Variants of a nanobody against Oenococcus ribosomal protein L7AE

The target was the large-subunit ribosomal protein L7AE from Oenococcus.

Target sequence: MAKRAGFLVSGQTVVERAIRKQKISMVIIANDASENTKKDFEDLIRERITIVNQFSSTEISQAIGQTRKILGISDPGITKQIKELLKEVTL

Starting nanobody sequence: QVQLQESGGGLVQPGGSLRLSCAASGFTGLPLRLSWVRQAPGEGREWVSVINVLTNRRYYVDSVKGRFTIARDNVKNTLYLLMDSLKSDDTAVYYCAKLALSLSGKTKYYWGQGTQVTVSS

Structure prediction before any mutation:
């Protein structure tokens, strides 16, 4: 089995469990996910985890090769890289 | 190899409008940062507008604020630049640039071939 360095977890139940175990630093929620799903994640992670919902379920599914609406990012290197992007102010 | 392709350029009178589009020939990963860059004859490249996809913040160089709008269509995965109130100073080749994250854990910048915008009276 080829192992990726814990880059992503996917699927609502799996991501919710990983958040409760404090293993997730960013959640990507499809912009076409239900309002209940969006609210559930907002309520679960309101204080420490960035929620990104700029991607469609089509974009997310193409990126991971499976039909998915929810991703969690757990890899420290990728998280740091994305956090630097989050702090970007301009060009 | 994946290429970005711009379209929608052309010749337009001052005060006119154009919509530029940017599409990929294949999969580039999850977009993180989407940009339009222009280059006028004899000038360096100028970053015109950026979407930071992670924050949904949009940035514009001062010379185009209030006239240009950067947008993306999440369904079609297409980047747009809506240009209104065009001036002769906007004449340039316009490039799209996309920073994307692949599942392999790498980020890559992709650049298009450019589309000419000419604003002449």
């Amino acid at each position: 089995m080829a192992k990726r360095a814990g880059f992503l977890v996917s699927g609502q139940t799996v991501v919710e469990r990983a958040i409760r175990k404090q293993k997730i630093s960013m959640v990507i929620i499809a912009n076409d996910a239900s309002e209940n799903t969006k609210k559930d994640f907002e309520d679960l992670i309101r204080e420490r985890i960035t929620i990104v919902n700029q991607f469609s379920s089509t974009e997310i599914s193409q990126a991971i090769g499976q039909t998915r609406k929810i991703l969690g990012i757990s890899d420290p290197g990728i998280t740091k890289q994305i956090k630097e992007l989050l702090k970007e102010v301009t060009l | 190899q994946v290429q970005l392709q711009e379209s929608g350029g052309g010749l337009v009178q001052p005060g006119g409008s154009l919509r530029l589009s940017c599409a990929a020939s294949g999969f580039t990963g999850l977009p993180l940062r989407l940009s339009w860059v222009r280059q006028a004859p004899g000038e360096g490249r100028e970053w015109v507008s950026v979407i930071n996809v992670l924050t949904n913040r949009r940035y514009y160089v001062d010379s185009v604020k209030g006239r240009f709008t950067i947008a993306r269509d999440n369904v079609k995965n297409t980047l747009y630049l809506l240009m209104d109130s065009l001036k002769s100073d906007d004449t340039a080749v316009y490039y799209c640039a996309k920073l994307a994250l692949s599942l392999s854990g790498k980020t890559k910048y992709y650049w298009g071939q450019g589309t000419q915008v000419t604003v002449s009276s």

All structures and binding outcomes described here were computed, and none was measured.

The first design combined the binder mutations L103A+T107F, both in CDR3 (numbering is sequential along each chain). L103 had rested against target I64, while T107 had only grazed target Q81. Carrying both, the binder was predicted to bind better than the start and became the running best. A103 made little contact, but F107 lay against I78, Q81 and I82 on a target helix. Covering that largely nonpolar patch probably helped, although neither mutation was tried alone.

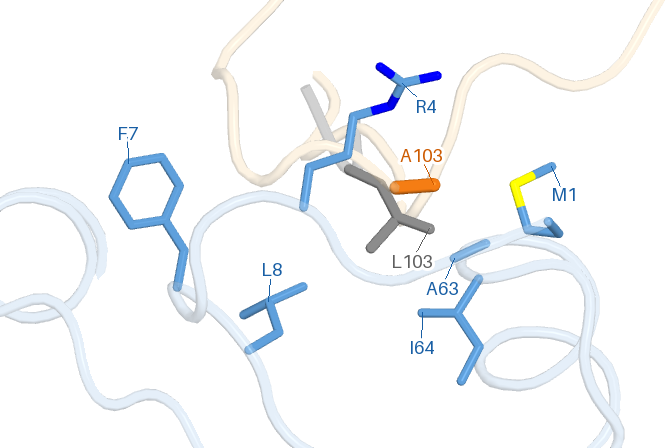
L103A near target L8, A63 and I64, with the old side chain gray, the new one orange and target residues blue. In every panel, a dashed line is a polar contact in that particular model; the text counts only contacts that most of the models share.

In F27Y+N52Y, the binder gave up a phenylalanine that touched target Q62 and an asparagine hydrogen-bonded to target E88 and the L85 backbone. Given these mutations, it was expected to bind far worse. No reliable pose emerged, so contacts could not explain the loss.

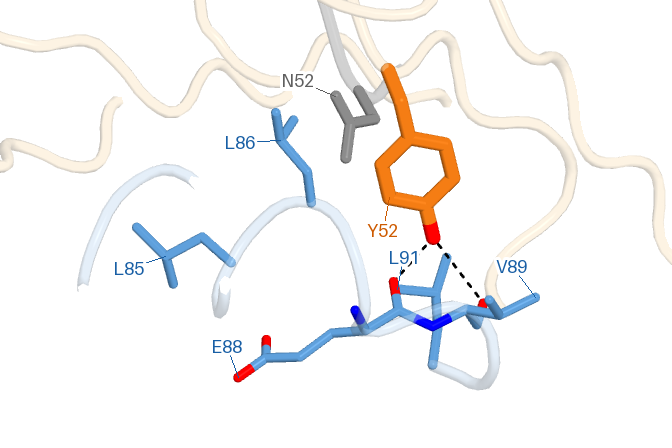
N52Y near target L85, L86 and E88.

T55N replaced a CDR2 threonine that lay against target L86. It left the predicted hold on the target about as it was, and was not kept. The asparagine hydrogen-bonded to the backbone of target L86 and E88, perhaps trading nonpolar contact for polar bonds of similar worth.

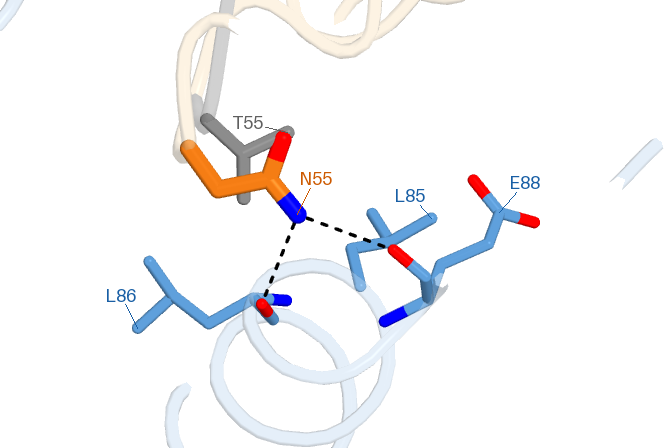
T55N beside target L85, L86 and E88.

L30Y altered a CDR1 leucine seated among target F55, E59, I60 and A63. This variant was modelled as a far weaker binder than the running best. The tyrosine met target L8, A63 and I64, and binder F27 lost target Q62. The ring apparently did not fit the leucine's site and shifted the binder.

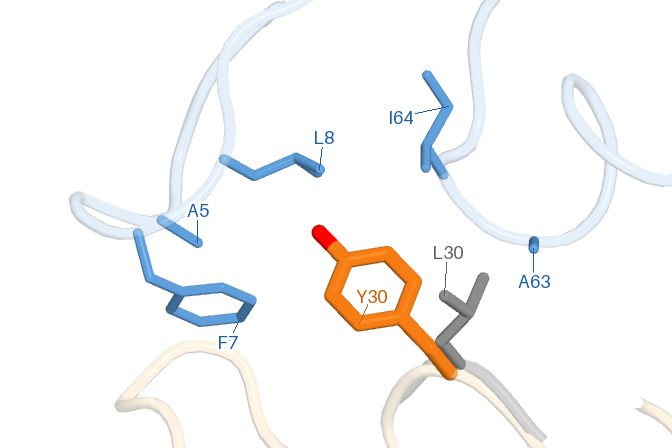
L30Y near target L8, A63 and I64, with the old binder laid onto the new pose.

R33L+L99I changed an arginine salt-bridged to target E88 and a leucine touching target L85. With this pair, the binder was predicted to bind worse. L33 reached target L85, I99 had no lasting contact, and binder S104 gained a backbone hydrogen bond with target F7. These gains probably did not repay the lost salt bridge and leucine contact.

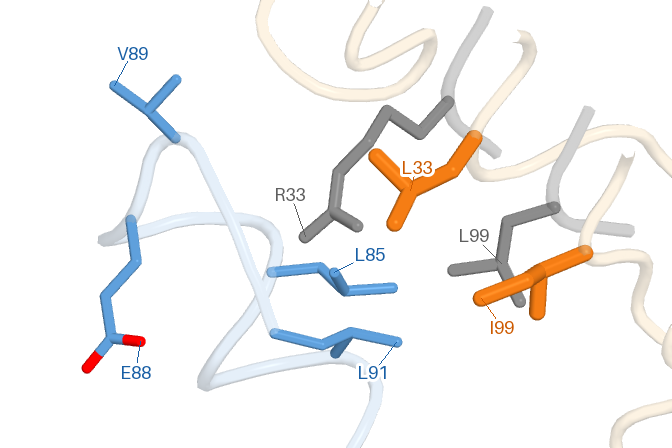
R33L+L99I near target L85, E88, V89 and L91.

The next design was Y59I+A103L. Binder Y59 had hydrogen-bonded to the target's E88 backbone and lain along V89, T90 and L91; binder A103 had only brushed target L8, A63 and I64. Given both mutations, the binder was expected to bind better, and it became the running best. I59 contacted the target's tail from E88 to L91, and L103 regained target I64. Binder R33, W47 and R57 also packed against the tail. A closer fit there, the restored leucine or both may have been responsible.

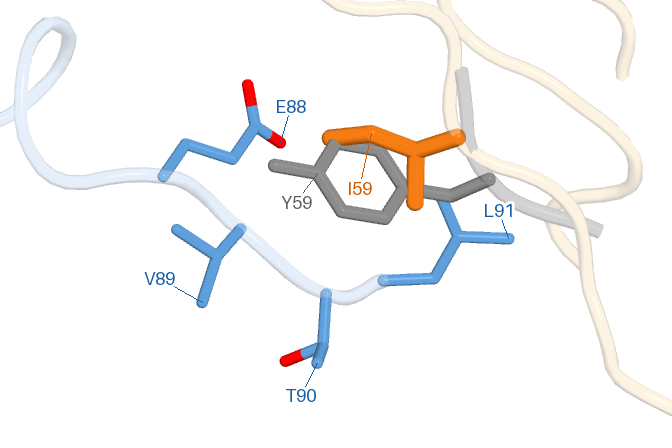
Y59I beside target E88, V89, T90 and L91.

T55N+I59T replaced the threonine on target L86 and the isoleucine along the target's tail. The pair loosened the predicted hold. N55 bonded to the backbone of target L86, but T59 kept only target L91, and binder N52 lost its hydrogen bond to target E88. Since T55N alone had been about neutral, the smaller, more polar residue at position 59 was the likelier cause.

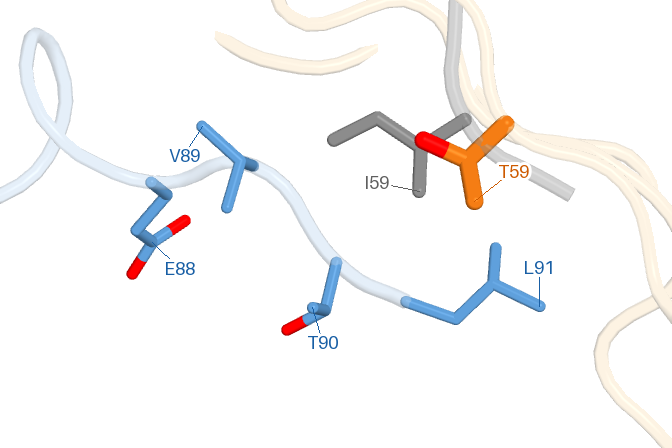
I59T beside target E88, V89, T90 and L91.

V50D put a charge in place of a CDR2 valine that touched target L91. The variant was computed to be a weaker binder than the running best. The aspartate still reached that leucine, but binder W47 lost it, and binder R33 and I59 no longer packed against target E88. A carboxylate was probably ill suited to a site beside a leucine and a glutamate.

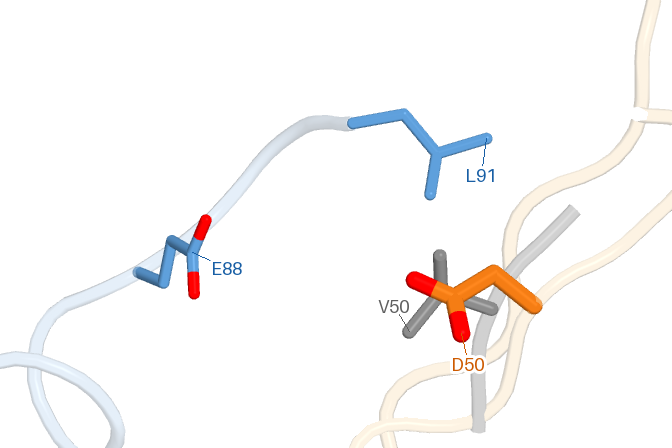
V50D near target E88 and L91.

G29H+N52K changed a glycine that skimmed target A63 and the asparagine bonded to target L85 and E88. Carrying both, the binder was predicted to bind worse. H29 added little contact, while K52 formed a salt bridge with target E88 and bonded to the target backbone. However, binder R33, L54 and R57 lost packing against target E88, L85 and V89, respectively, so the longer lysine may have unsettled its neighbours.

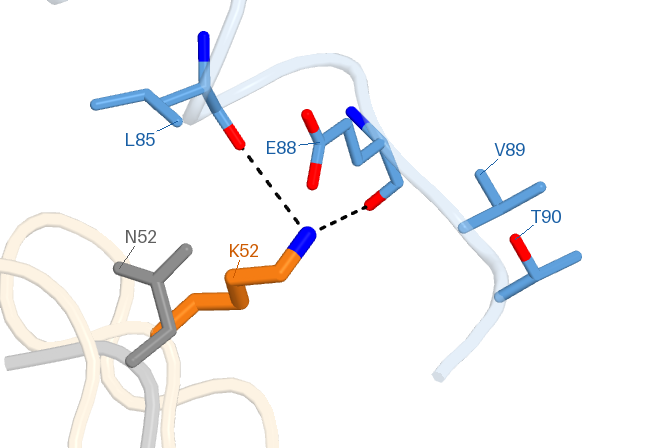
N52K near target L85, E88, V89 and T90.

V50W enlarged the valine lying against target L91. Given this mutation, the binder was expected to bind worse. The tryptophan hydrogen-bonded to target E88, but binder W47 lost target L91 and binder I59 lost target T90. As with aspartate, the tail seemed to fit less well than it had over a small nonpolar residue.

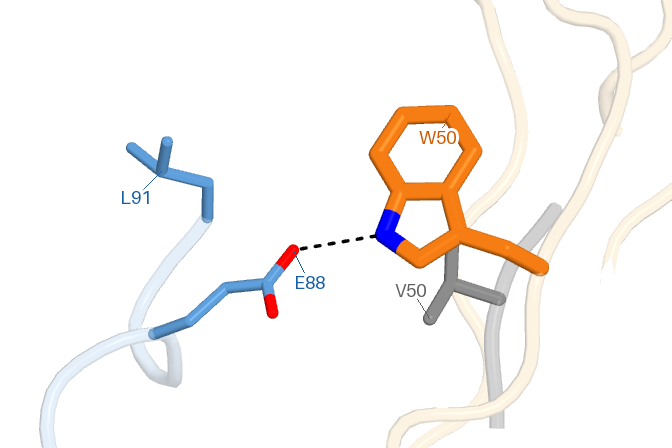
V50W near target E88 and L91.

F107Y added a hydroxyl to the binder ring covering target I78, Q81 and I82. It left the modelled hold far looser. The tyrosine bonded to the backbone of target I82 but packed only against Q81, and binder W47 and I59 lost contacts with the tail. Accommodating a polar group probably pulled the ring off the two isoleucines.

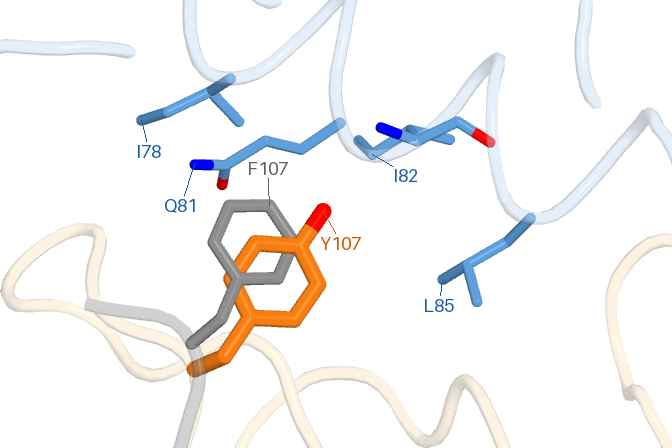
F107Y beside target I78, Q81, I82 and L85.

L54M altered a CDR2 leucine nestled among target F55, I82, L85 and L86. The variant was a weaker binder in the prediction. Methionine gained target V52 but gave up L85, which binder L32 also lost, and binder F107 parted from target I78. Leucine's compact, branched shape may have matched this hydrophobic site better.

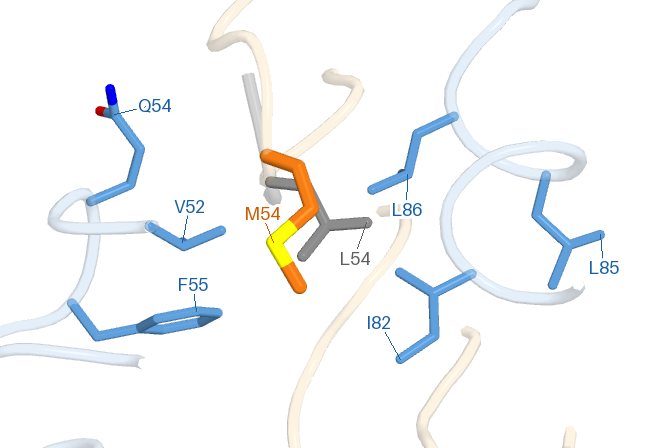
L54M among target V52, F55, I82, L85 and L86.

T55I exchanged the threonine on target L86 for another beta-branched residue. Carrying it, the binder was predicted to bind better and became the running best. I55 stayed on that leucine, and binder N56 reached target Q54. Binder N52 now bonded to the backbone of target E88, while binder V50 eased away from target L91. A fully nonpolar side chain probably suited the target leucine better than threonine or asparagine had.

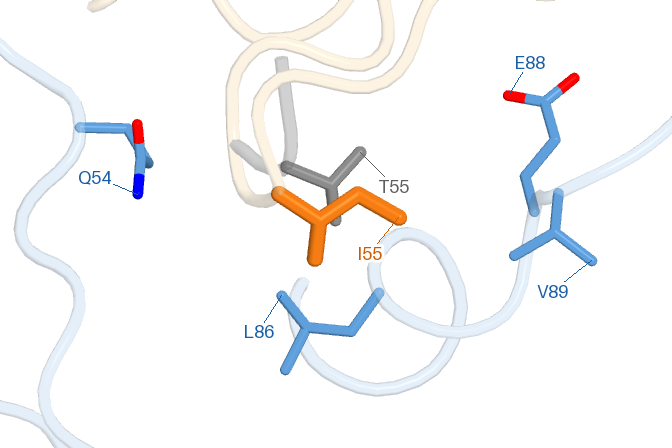
T55I near target Q54, L86, E88 and V89.

L30I+L101W changed two binder leucines, the first on target F55 and A63, the second on target F7 and I78. Together they left the predicted hold far looser. I30 kept the same partners, but W101 moved to target L8 and I73, and binder R72 lost its salt bridge to target E59. The bulky tryptophan seemed the likelier cause, though it was not tried alone.

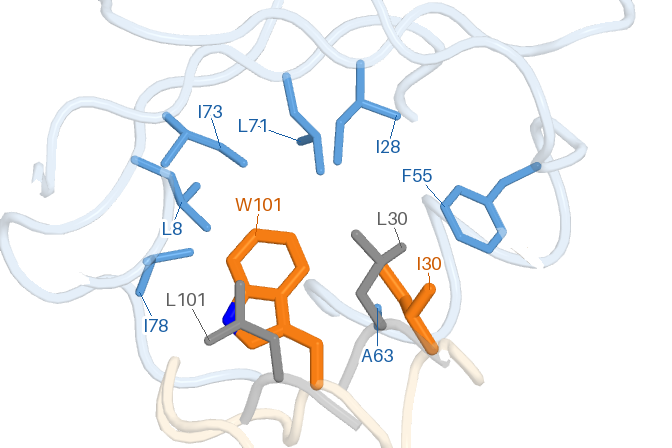
L30I+L101W near target L8, F55, A63, I73 and I78.

L30V+V50H shortened the leucine on target F55 and A63 and replaced a valine that now only grazed target E88 and L91. This variant was computed to be a far weaker binder than the running best. It gave no dependable pose, so the loss could not be traced to particular contacts or to either mutation.

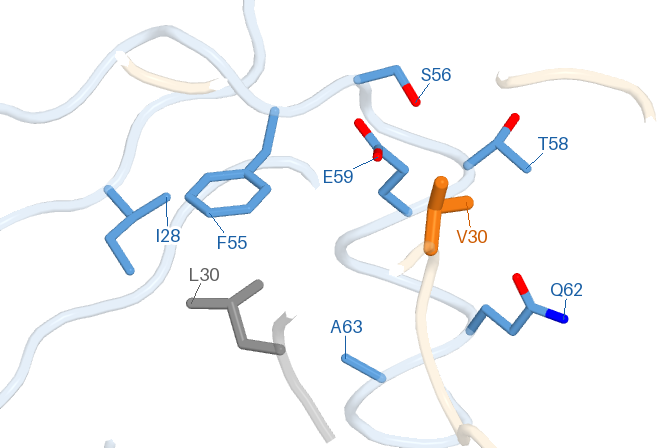
L30V near target F55, E59 and A63, with the variant laid onto the earlier design's pose.

In L54W+R57V, the old leucine had touched target V52, F55, I82, L85 and L86, and the arginine had lain against target V89 and bonded to its backbone. With both replaced, the binder was predicted to bind worse. W54 extended to target M26 and I28 but lost L85, and binder V57 made no stable contact. Crowding by the indole, release of the tail or both could have accounted for this.

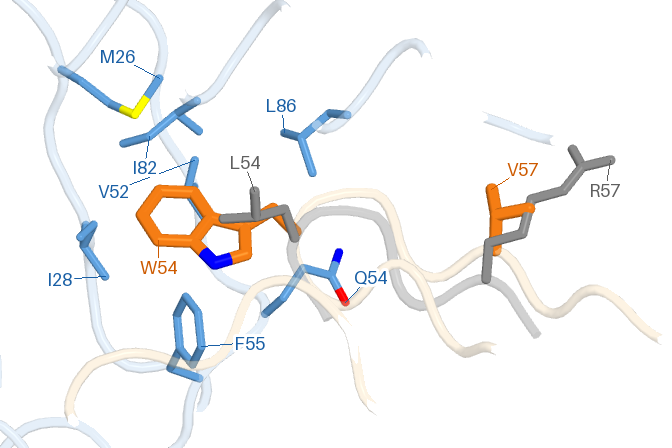
L54W+R57V near target M26, I28, F55, I82 and L86.

L101H replaced the CDR3 leucine resting on target F7 and I78. Given this mutation, the binder was expected to bind far worse. The complex could not be placed with confidence, leaving no contacts to inspect, but a polar imidazole was plausibly a poor partner for two hydrophobic side chains.

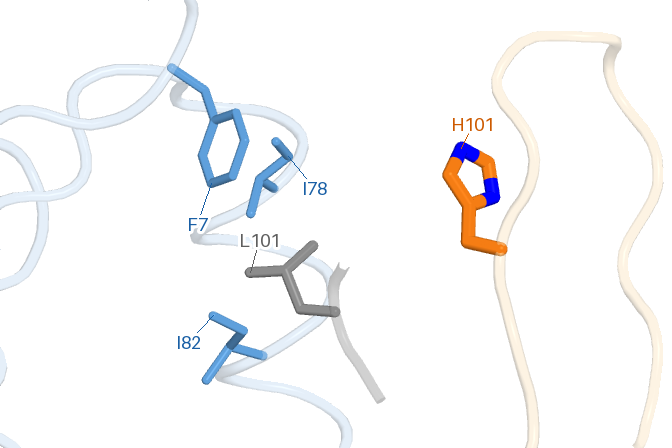
L101H near target F7, I78 and I82, with the variant laid onto the earlier design's pose.

F107L removed the aromatic ring lying on target I78, Q81 and I82. It left the predicted hold about unchanged and was not carried forward. Leucine touched the same residues, suggesting that this patch needed nonpolar bulk more than aromaticity.

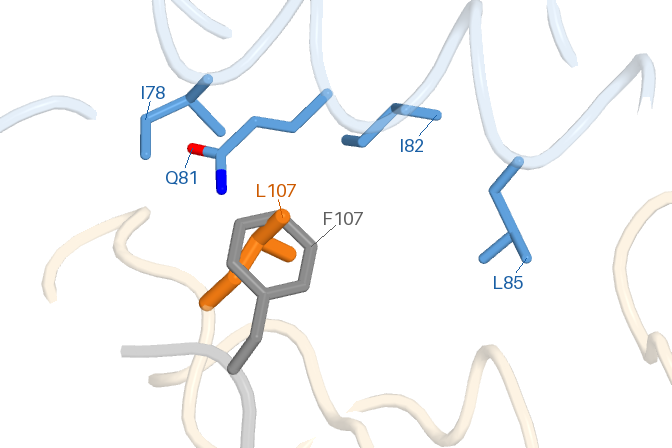
F107L beside target I78, Q81, I82 and L85.

The best design overall carried T55I+Y59I+T107F, with position 103 back at its original leucine. It was predicted to bind far better than the start, through a confidently modelled interface.

Final nanobody sequence: QVQLQESGGGLVQPGGSLRLSCAASGFTGLPLRLSWVRQAPGEGREWVSVINVLINRRIYVDSVKGRFTIARDNVKNTLYLLMDSLKSDDTAVYYCAKLALSLSGKFKYYWGQGTQVTVSS

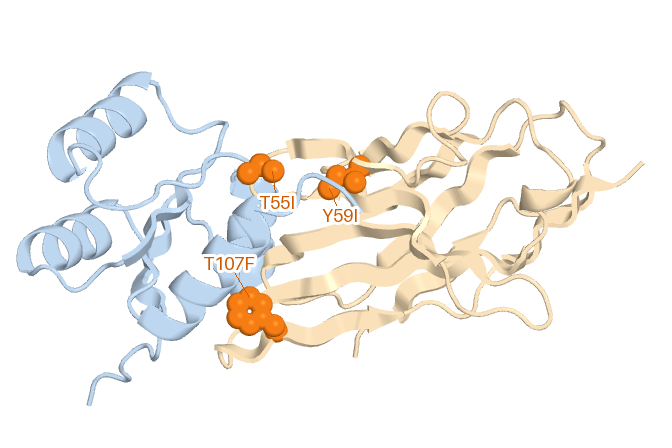
The whole final complex, with the target pale blue, the binder pale orange and the side chains that differ from the start as orange spheres.

Against this target, the predictions favored nonpolar side chains of well-matched size. Binder L30 covered target F55 and A63, binder L54 and I55 met the patch around target L86, and binder L101 lay on target F7 and I78. At binder position 107, phenylalanine or leucine served for target I78, Q81 and I82. Along the target's tail, the favored design had valine at 50 and isoleucine at 59, together with polar anchors: R33 salt-bridged to target E88, and N52 and R57 bonded to the target backbone. Those anchors were changed only in paired mutations, so their individual worth remained uncertain.

The predictions disfavored tyrosine at binder positions 30 and 107, histidine at 101, methionine at 54, and a negative charge or large ring at 50. Less directly, they argued against tryptophan at 54 or 101 and threonine at 59. A new hydrogen bond or salt bridge generally did not improve predicted binding when it came at the cost of the surrounding hydrophobic fit.